Interviewer: A phenylalanine sits amid acidic residues on our target, the Halobacterial output domain-containing protein. The target sequence is: MGSRSDTPIDSTTDFEELAARLRTQSDNAPGSDTERVTIRSLEAVDADALSELLEAEESEGTAPGELVFVLSRANAELLVEREFDVDDVDELEDVLGRAVQVEDEMPDDTILLLDPDAVDGEAIDDPDAIACGIVGTDH

The starting minibinder is: SYLEREIRRAERVLEELERFFEREGISKEELRMLRRRAVKVFKRLKRLERMAKGNERLRRKAKRLIERVKVLLRRIFGRLAQ

Folding the sequences together gives this model.
């Protein structure tokens, strides 16, 4: 199955490129659309990391339940199997109270929490509605 | 039985967590601690449910408690996002 029409974020979004832009600090060029994106350094992909992103991301235009976690497959499996010991991503969504979108193209060191309307391709339409967690390789 | 005792113990912990969550003025640090405890109870109940295979009464009780912990976790995550 190619694109799923019922995923919160359109499958035309280029998560690999988006994550690369957010990770490299080159996204801080003057006038860059990434300038206001919240970026956090995370020790690990765990419940504390998810909480940290939720606490960091506050948007007046987005209800708390509308933000979506975007995870690599490896990170989704780690949260499902090890951190929460749930049966699948659907049960993880129940626990978190929000959608979780699994994207094979997401780097394993990156977690996104975003409003689906905040991105278009690799372009950022609303940087205040995006939080990015970057997992350190030495932690 | 061992399973029945452990399920009752998990139920008592869950009740304590639910009461703690309703405290007025709970801090975000306390919410994070509560989340960690709730995840532990959740995982314990999932194991107990699997062990109760063949005892439908205990299995259903564990499932009901699992649903209650999911509600609690959803509420905790919701308040951490505020």
């Amino acid at each position: 199955m190619g694109s799923r029409s019922d995923t919160p974020i359109d499958s035309t979004t280029d998560f690999e490129e988006l994550a690369a832009r957010l990770r490299t600090q080159s996204d801080n060029a003057p006038g860059s659309d990434t300038e206001r994106v919240t970026i956090r350094s995370l020790e690990a992909v765990d419940a504390d990391a998810l909480s940290e992103l939720l606490e960091a991301e506050e948007s007046e235009g987005t209800a708390p339940g509308e933000l979506v976690f975007v995870l690599s497959r490896a990170n989704a499996e780690l949260l499902v199997e090890r951190e929460f010991d749930v049966d699948d991503v659907d049960e993880l969504e129940d626990v978190l109270g929000r959608a979780v979108q699994v994207e094979d193209e997401m780097p394993d060191d990156t977690i996104l929490l975003l409003d689906p309307d905040a991105v278009d391709g690799e372009a950022i339409d609303d940087p205040d509605a995006i939080a990015c967690g970057i997992v350190g390789t030495d932690h | 039985s061992y399973l029945e005792r452990e399920i009752r113990r998990a139920e008592r912990v869950l009740e304590e967590l639910e009461r703690f969550f309703e405290r007025e003025g709970i801090s975000k640090e306390e919410l994070r601690m509560l989340r960690r405890r709730a995840v532990k109870v959740f995982k314990r109940l999932k194991r107990l449910e699997r062990m109760a295979k063949g005892n439908e009464r205990l299995r259903r009780k564990a499932k009901r408690l699992i649903e209650r912990v999911k509600v609690l976790l959803r509420r905790i995550f919701g308040r951490l996002a505020q």

How do they meet?

Designer: That phenylalanine, target Phe84, forms a hydrophobic patch with Leu54, Val95 and Leu96. The binder's second and third helices cover it, while lysines and arginines pair with the surrounding acids. All structures and binding effects here are computational estimates, which experiments would have to confirm.

Interviewer: What does R74H do in the binder's third helix?

Designer: Predicted affinity falls sharply. Arg74 lies against target Gly97 and shares a backbone hydrogen bond with Val95. Histidine yields no reliable pose, so its contacts are unknown.

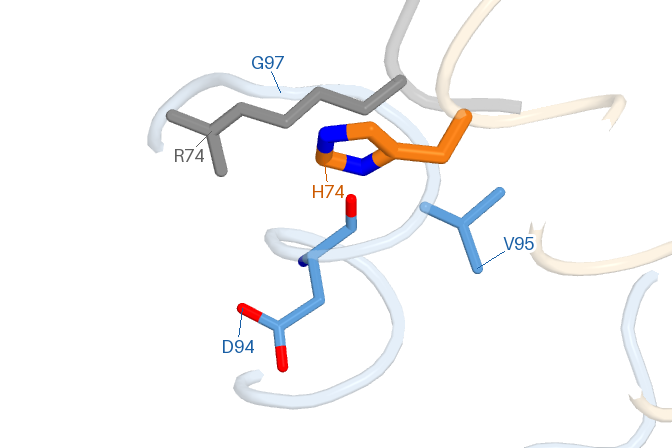
R74H near target Asp94, Val95 and Gly97, with the old side chain gray, the new one orange and target residues blue. Throughout, dashed lines are the polar contacts of just the one model drawn; only those that persist from model to model count as bonds in the text.

Interviewer: And R74Q?

Designer: The modelled interaction gets weaker. Glutamine keeps both contacts and adds a hydrogen bond to target Asp94's backbone, but binder Phe77 loses target Leu54. Removing a positive charge near an acidic surface may be the cost.

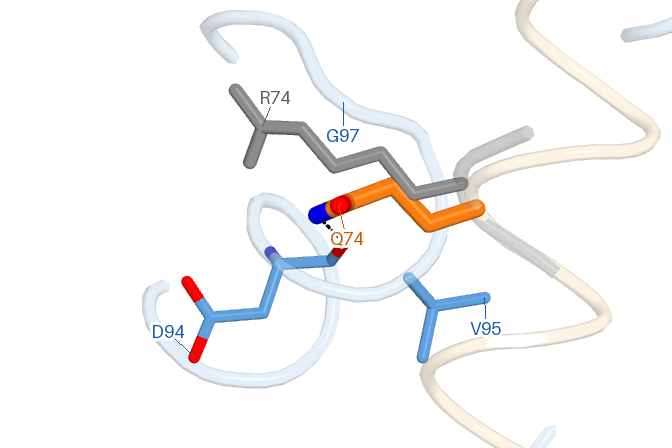
R74Q beside target Asp94, Val95 and Gly97.

Interviewer: How about R74Y?

Designer: It scores far below the starting design. Arginine's contacts give way to an uncertain pose, perhaps because a rigid, neutral ring suits this edge poorly.

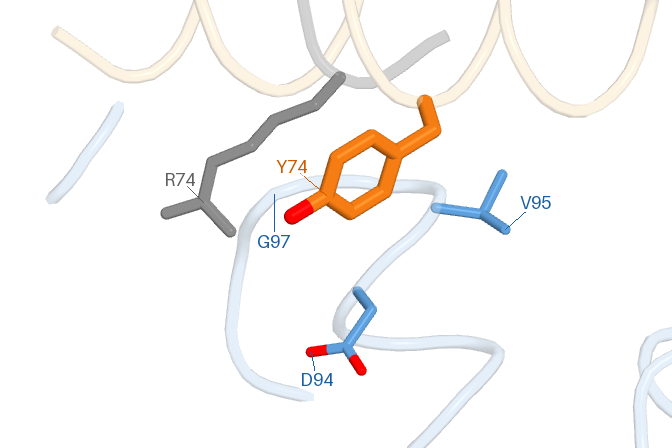
R74Y with target Asp94, Val95 and Gly97.

Interviewer: What happens with R74W?

Designer: Tryptophan underperforms in silico, again without a dependable pose to interpret. Arg74 stays.

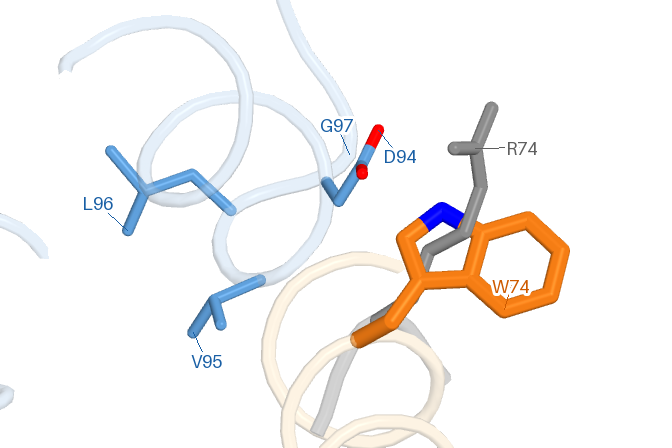
R74W near target Asp94, Val95, Leu96 and Gly97.

Interviewer: What about K43R, in the second helix?

Designer: Predicted affinity rises, making this the running best. Lys43 hydrogen-bonds to target Arg82's backbone and rests on Phe84 and Asp85, whereas arginine only grazes that stretch. The gain may be indirect: binder Phe42 now meets target Phe84, and binder Lys46 bonds to target Asp85's backbone. However, R74Q gains those too, so the explanation is incomplete.

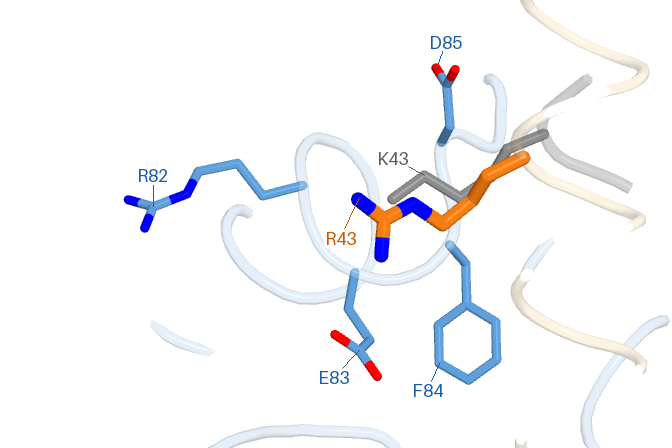
K43R alongside target Arg82, Glu83, Phe84 and Asp85.

Interviewer: With Arg43 in place, how does L80I fare?

Designer: It scores level with the running best. Leu80, in the third helix, leans on target Glu55, and isoleucine also reaches Ser51. The newly gained contacts of binder Phe42 and Lys46 disappear, possibly offsetting that. Leucine is kept.

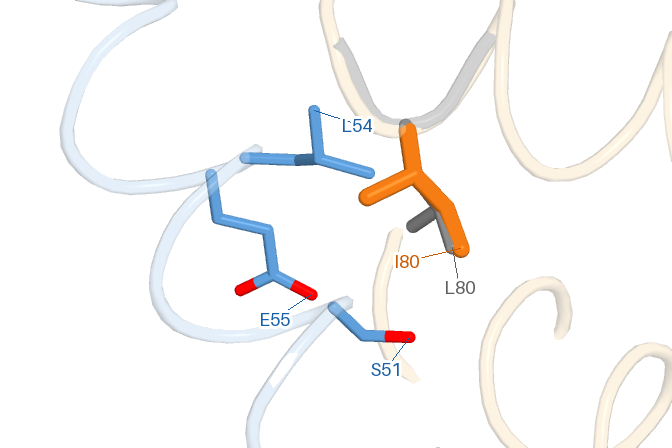
L80I near target Ser51, Leu54 and Glu55.

Interviewer: And G78N, in the same helix?

Designer: That substitution is expected to reduce affinity. Gly78 has no steady contact, and asparagine merely brushes target Leu96, Gly97 and Arg98, while binder Val39 loses target Phe84. A side chain here may nudge the binder out of position.

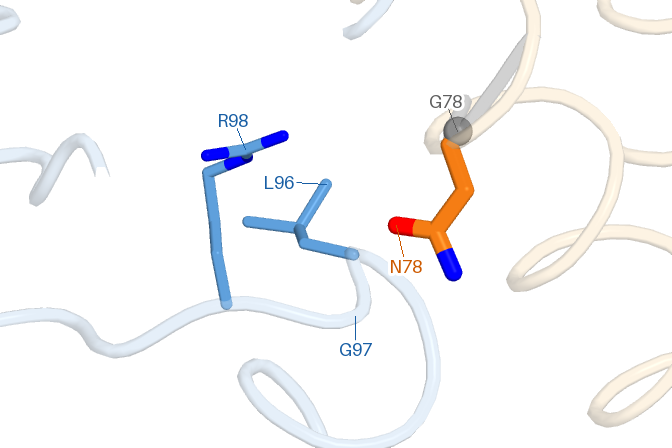
G78N facing target Leu96, Gly97 and Arg98.

Interviewer: What comes of F77Q?

Designer: The modelled interaction weakens. Phe77 nestles among target Leu54, Phe84, Val95 and Leu96, but glutamine touches only Gly97. The pose shifts, with binder Arg32 trading target Glu55 for Glu58. A polar amide probably cannot anchor the helix on this hydrophobic patch.

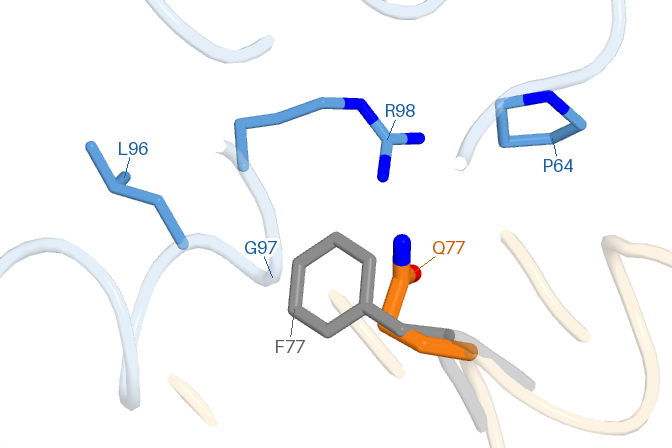
F77Q with target Pro64, Leu96, Gly97 and Arg98, the old binder overlaid on the new pose.

Interviewer: Back in the second helix, what does R35L do?

Designer: It outperforms the running best in silico and is carried forward with Arg43. Arg35 lies against target Ala47 and Asp48, with a salt bridge to Asp48 and a hydrogen bond to Ser51. Leucine keeps only Ala47, while binder Arg36, already paired with Asp48, now rests against it too. Leucine plausibly suits alanine's small nonpolar surface, and Arg36 may make the lost salt bridge dispensable.

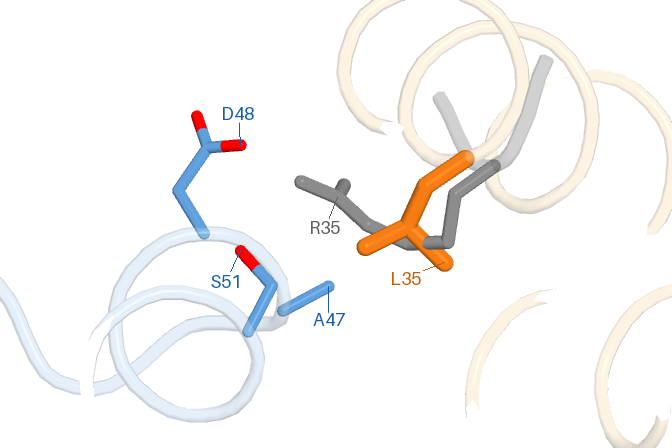
R35L beside target Ala47, Asp48 and Ser51.

Interviewer: Then L35W?

Designer: Predicted affinity drops steeply. Leucine sits against target Ala47, but with tryptophan the complex cannot be placed reliably. The indole may be too bulky.

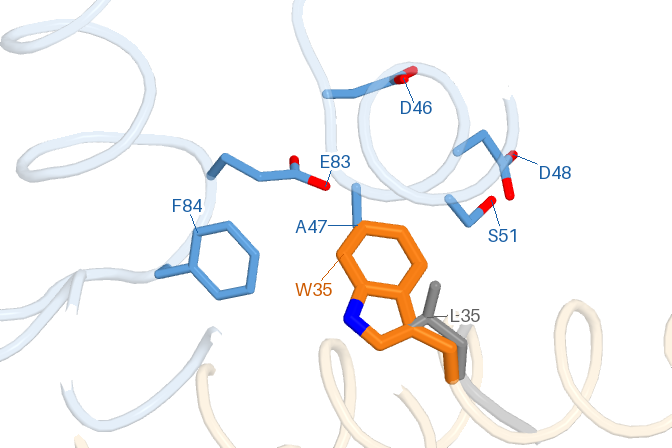
L35W overlaid on the earlier design's pose, with target Asp46, Ala47, Asp48, Ser51, Glu83 and Phe84.

Interviewer: What is the outcome for K70Y, in the third helix?

Designer: The modelled interaction gets much weaker. Lys70 forms a salt bridge with target Glu91, which tyrosine exchanges for contact with Val95. Binder Lys46 also loses its bridges to target Asp87 and Glu91, and binder Phe42 leaves target Phe84. This acidic cluster appears to need charged partners.

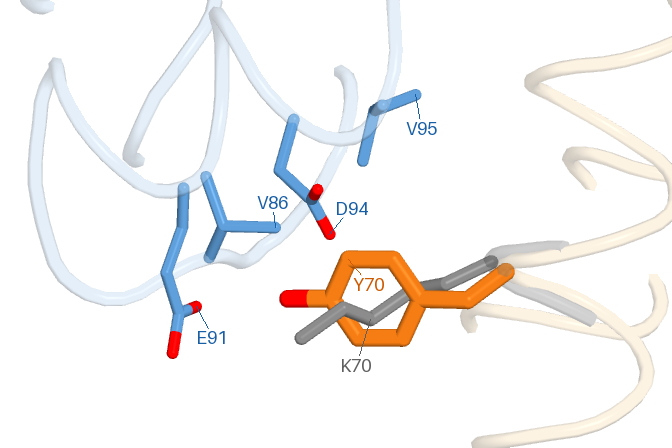
K70Y among target Val86, Glu91, Asp94 and Val95.

Interviewer: And K46M, in the second helix?

Designer: It scores below the running best. Methionine still lies against target Asp85, but cannot replace lysine's hydrogen bond to that backbone or its salt bridges to Asp87 and Glu91. A new bridge from binder Arg74 to target Asp94 apparently does not compensate.

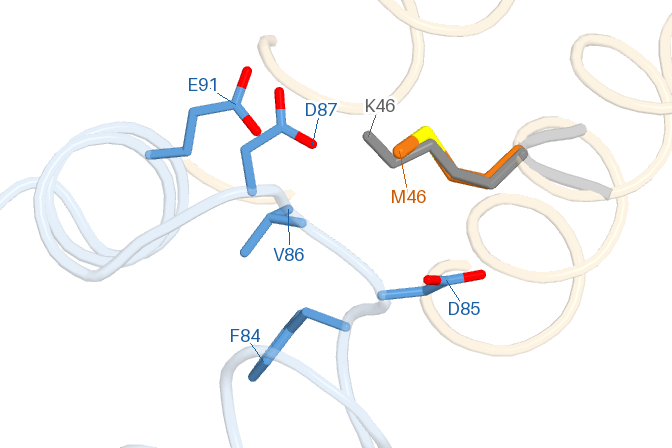
K46M with target Phe84, Asp85, Val86, Asp87 and Glu91.

Interviewer: How does the round with L35F go?

Designer: It is expected to reduce affinity greatly. Phenylalanine keeps target Ala47 and reaches Phe84, but binder Phe42 and Phe77 both lose Phe84, and binder Lys46 loses target Asp87. The ring seems to displace existing contacts, despite new salt bridges from binder Arg32. Together with tryptophan, this suggests there is room for leucine but not for an aromatic.

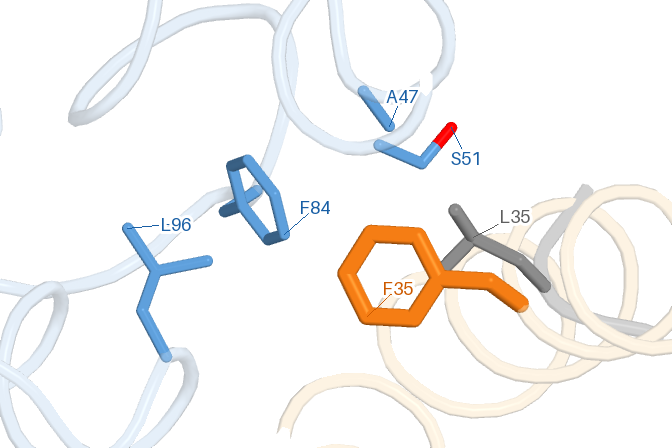
L35F near target Ala47, Ser51, Phe84 and Leu96.

Interviewer: What about Q82E, at the binder's C-terminus?

Designer: Predicted affinity is essentially unchanged. Either residue only skims target Glu58, probably too loosely for the charge to matter. Glutamine remains.

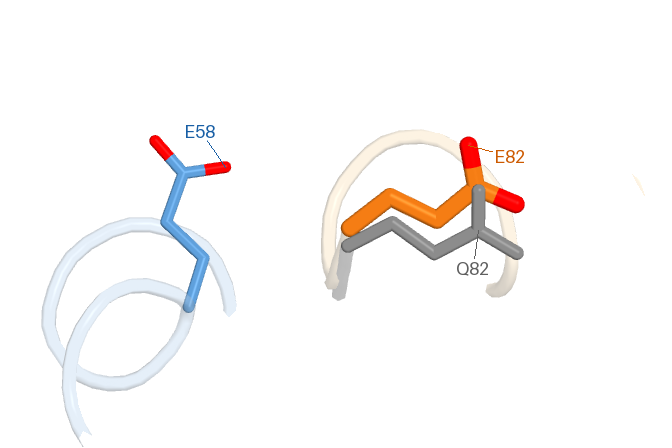
Q82E near target Glu58.

Interviewer: And K61R?

Designer: It scores about even with the running best and is not adopted. Neither side chain at this third-helix position steadily contacts the target, and the charge is conserved.

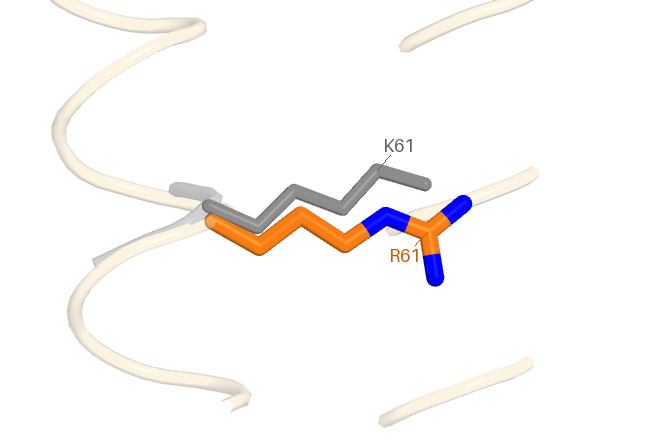
K61R, with no target residue close enough to draw.

Interviewer: What does F77L do?

Designer: It underperforms in silico. Leucine retains target Leu54 and Leu96 and adds Ser51, but gives up Phe84 and Val95. Binder Arg74 also loses its backbone hydrogen bond with Val95. Hydrophobicity alone seems insufficient, since the broader ring is what spans the patch.

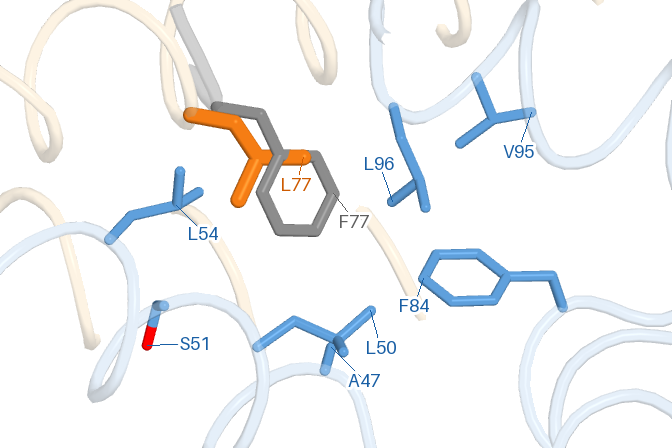
F77L with target Ala47, Leu50, Ser51, Leu54, Phe84, Val95 and Leu96.

Interviewer: How does R74Y fare with Leu35 and Arg43 present?

Designer: Predicted affinity falls. This time tyrosine has a pose, keeping the target Val95 and Gly97 contacts. It lacks arginine's charge and the hydrogen bond that arginine now makes to Asp94's backbone.

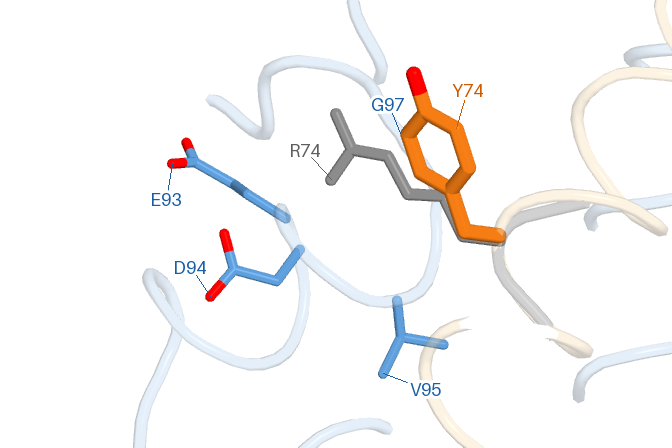
R74Y beside target Glu93, Asp94, Val95 and Gly97.

Interviewer: And R74K?

Designer: The modelled interaction holds about steady, so arginine stays. Lysine likewise keeps target Val95 and Gly97 and loses the Asp94 bond, and binder Lys46 loses its bridge to target Asp87. Since glutamine makes the Asp94 bond yet scores lower, a flexible, positive side chain probably matters more than that bond.

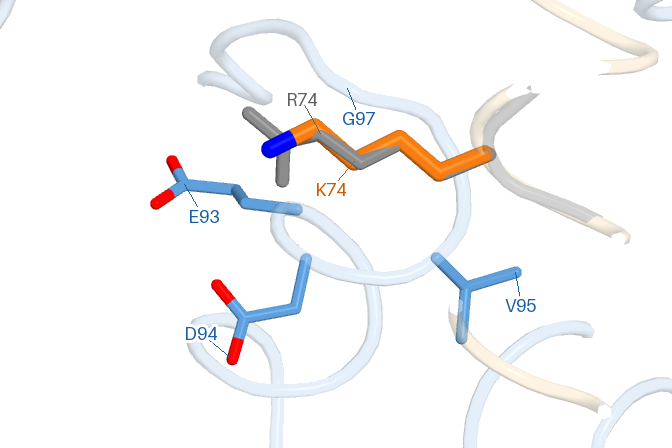
R74K beside target Glu93, Asp94, Val95 and Gly97.

Interviewer: Which design is best overall?

Designer: The one carrying R35L+K43R, which scores far above the start. Its sequence is: SYLEREIRRAERVLEELERFFEREGISKEELRMLLRRAVKVFRRLKRLERMAKGNERLRRKAKRLIERVKVLLRRIFGRLAQ

Its interface is predicted with confidence, and in this model binder Arg43 forms a salt bridge and a hydrogen bond to the backbone of target Glu83.

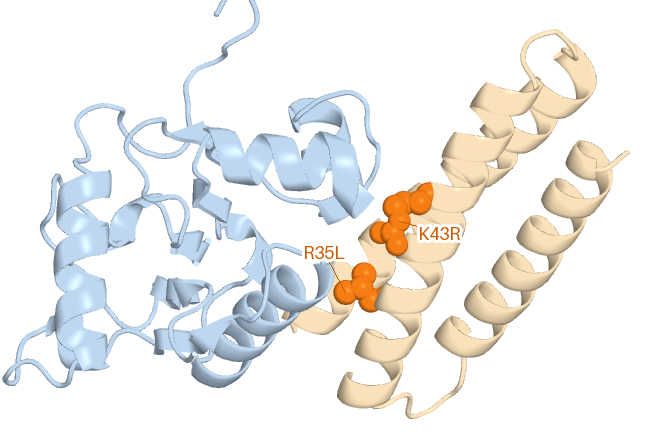
The whole final complex, with the target pale blue, the binder pale orange and the substituted side chains as orange spheres.

Interviewer: So what does this target want from a binder?

Designer: The predictions favor a hydrophobic center bordered by positive charge. Binder Phe77 spans target Leu54, Phe84, Val95 and Leu96, supported by binder Val39, Phe42 and Leu73, which remain untested. Position 35 favors leucine against target Ala47. Around that center, the models prefer binder Arg43 by target Glu83, lysines at 46 and 70 by the Asp87 and Glu91 cluster, and arginine or lysine at 74.

They argue against aromatics at binder position 35, uncharged replacements at 46, 70 and 74, a smaller or polar residue at 77, and asparagine in place of Gly78. An added contact is not expected to help when it costs the packing on target Phe84 or the salt bridges beside it.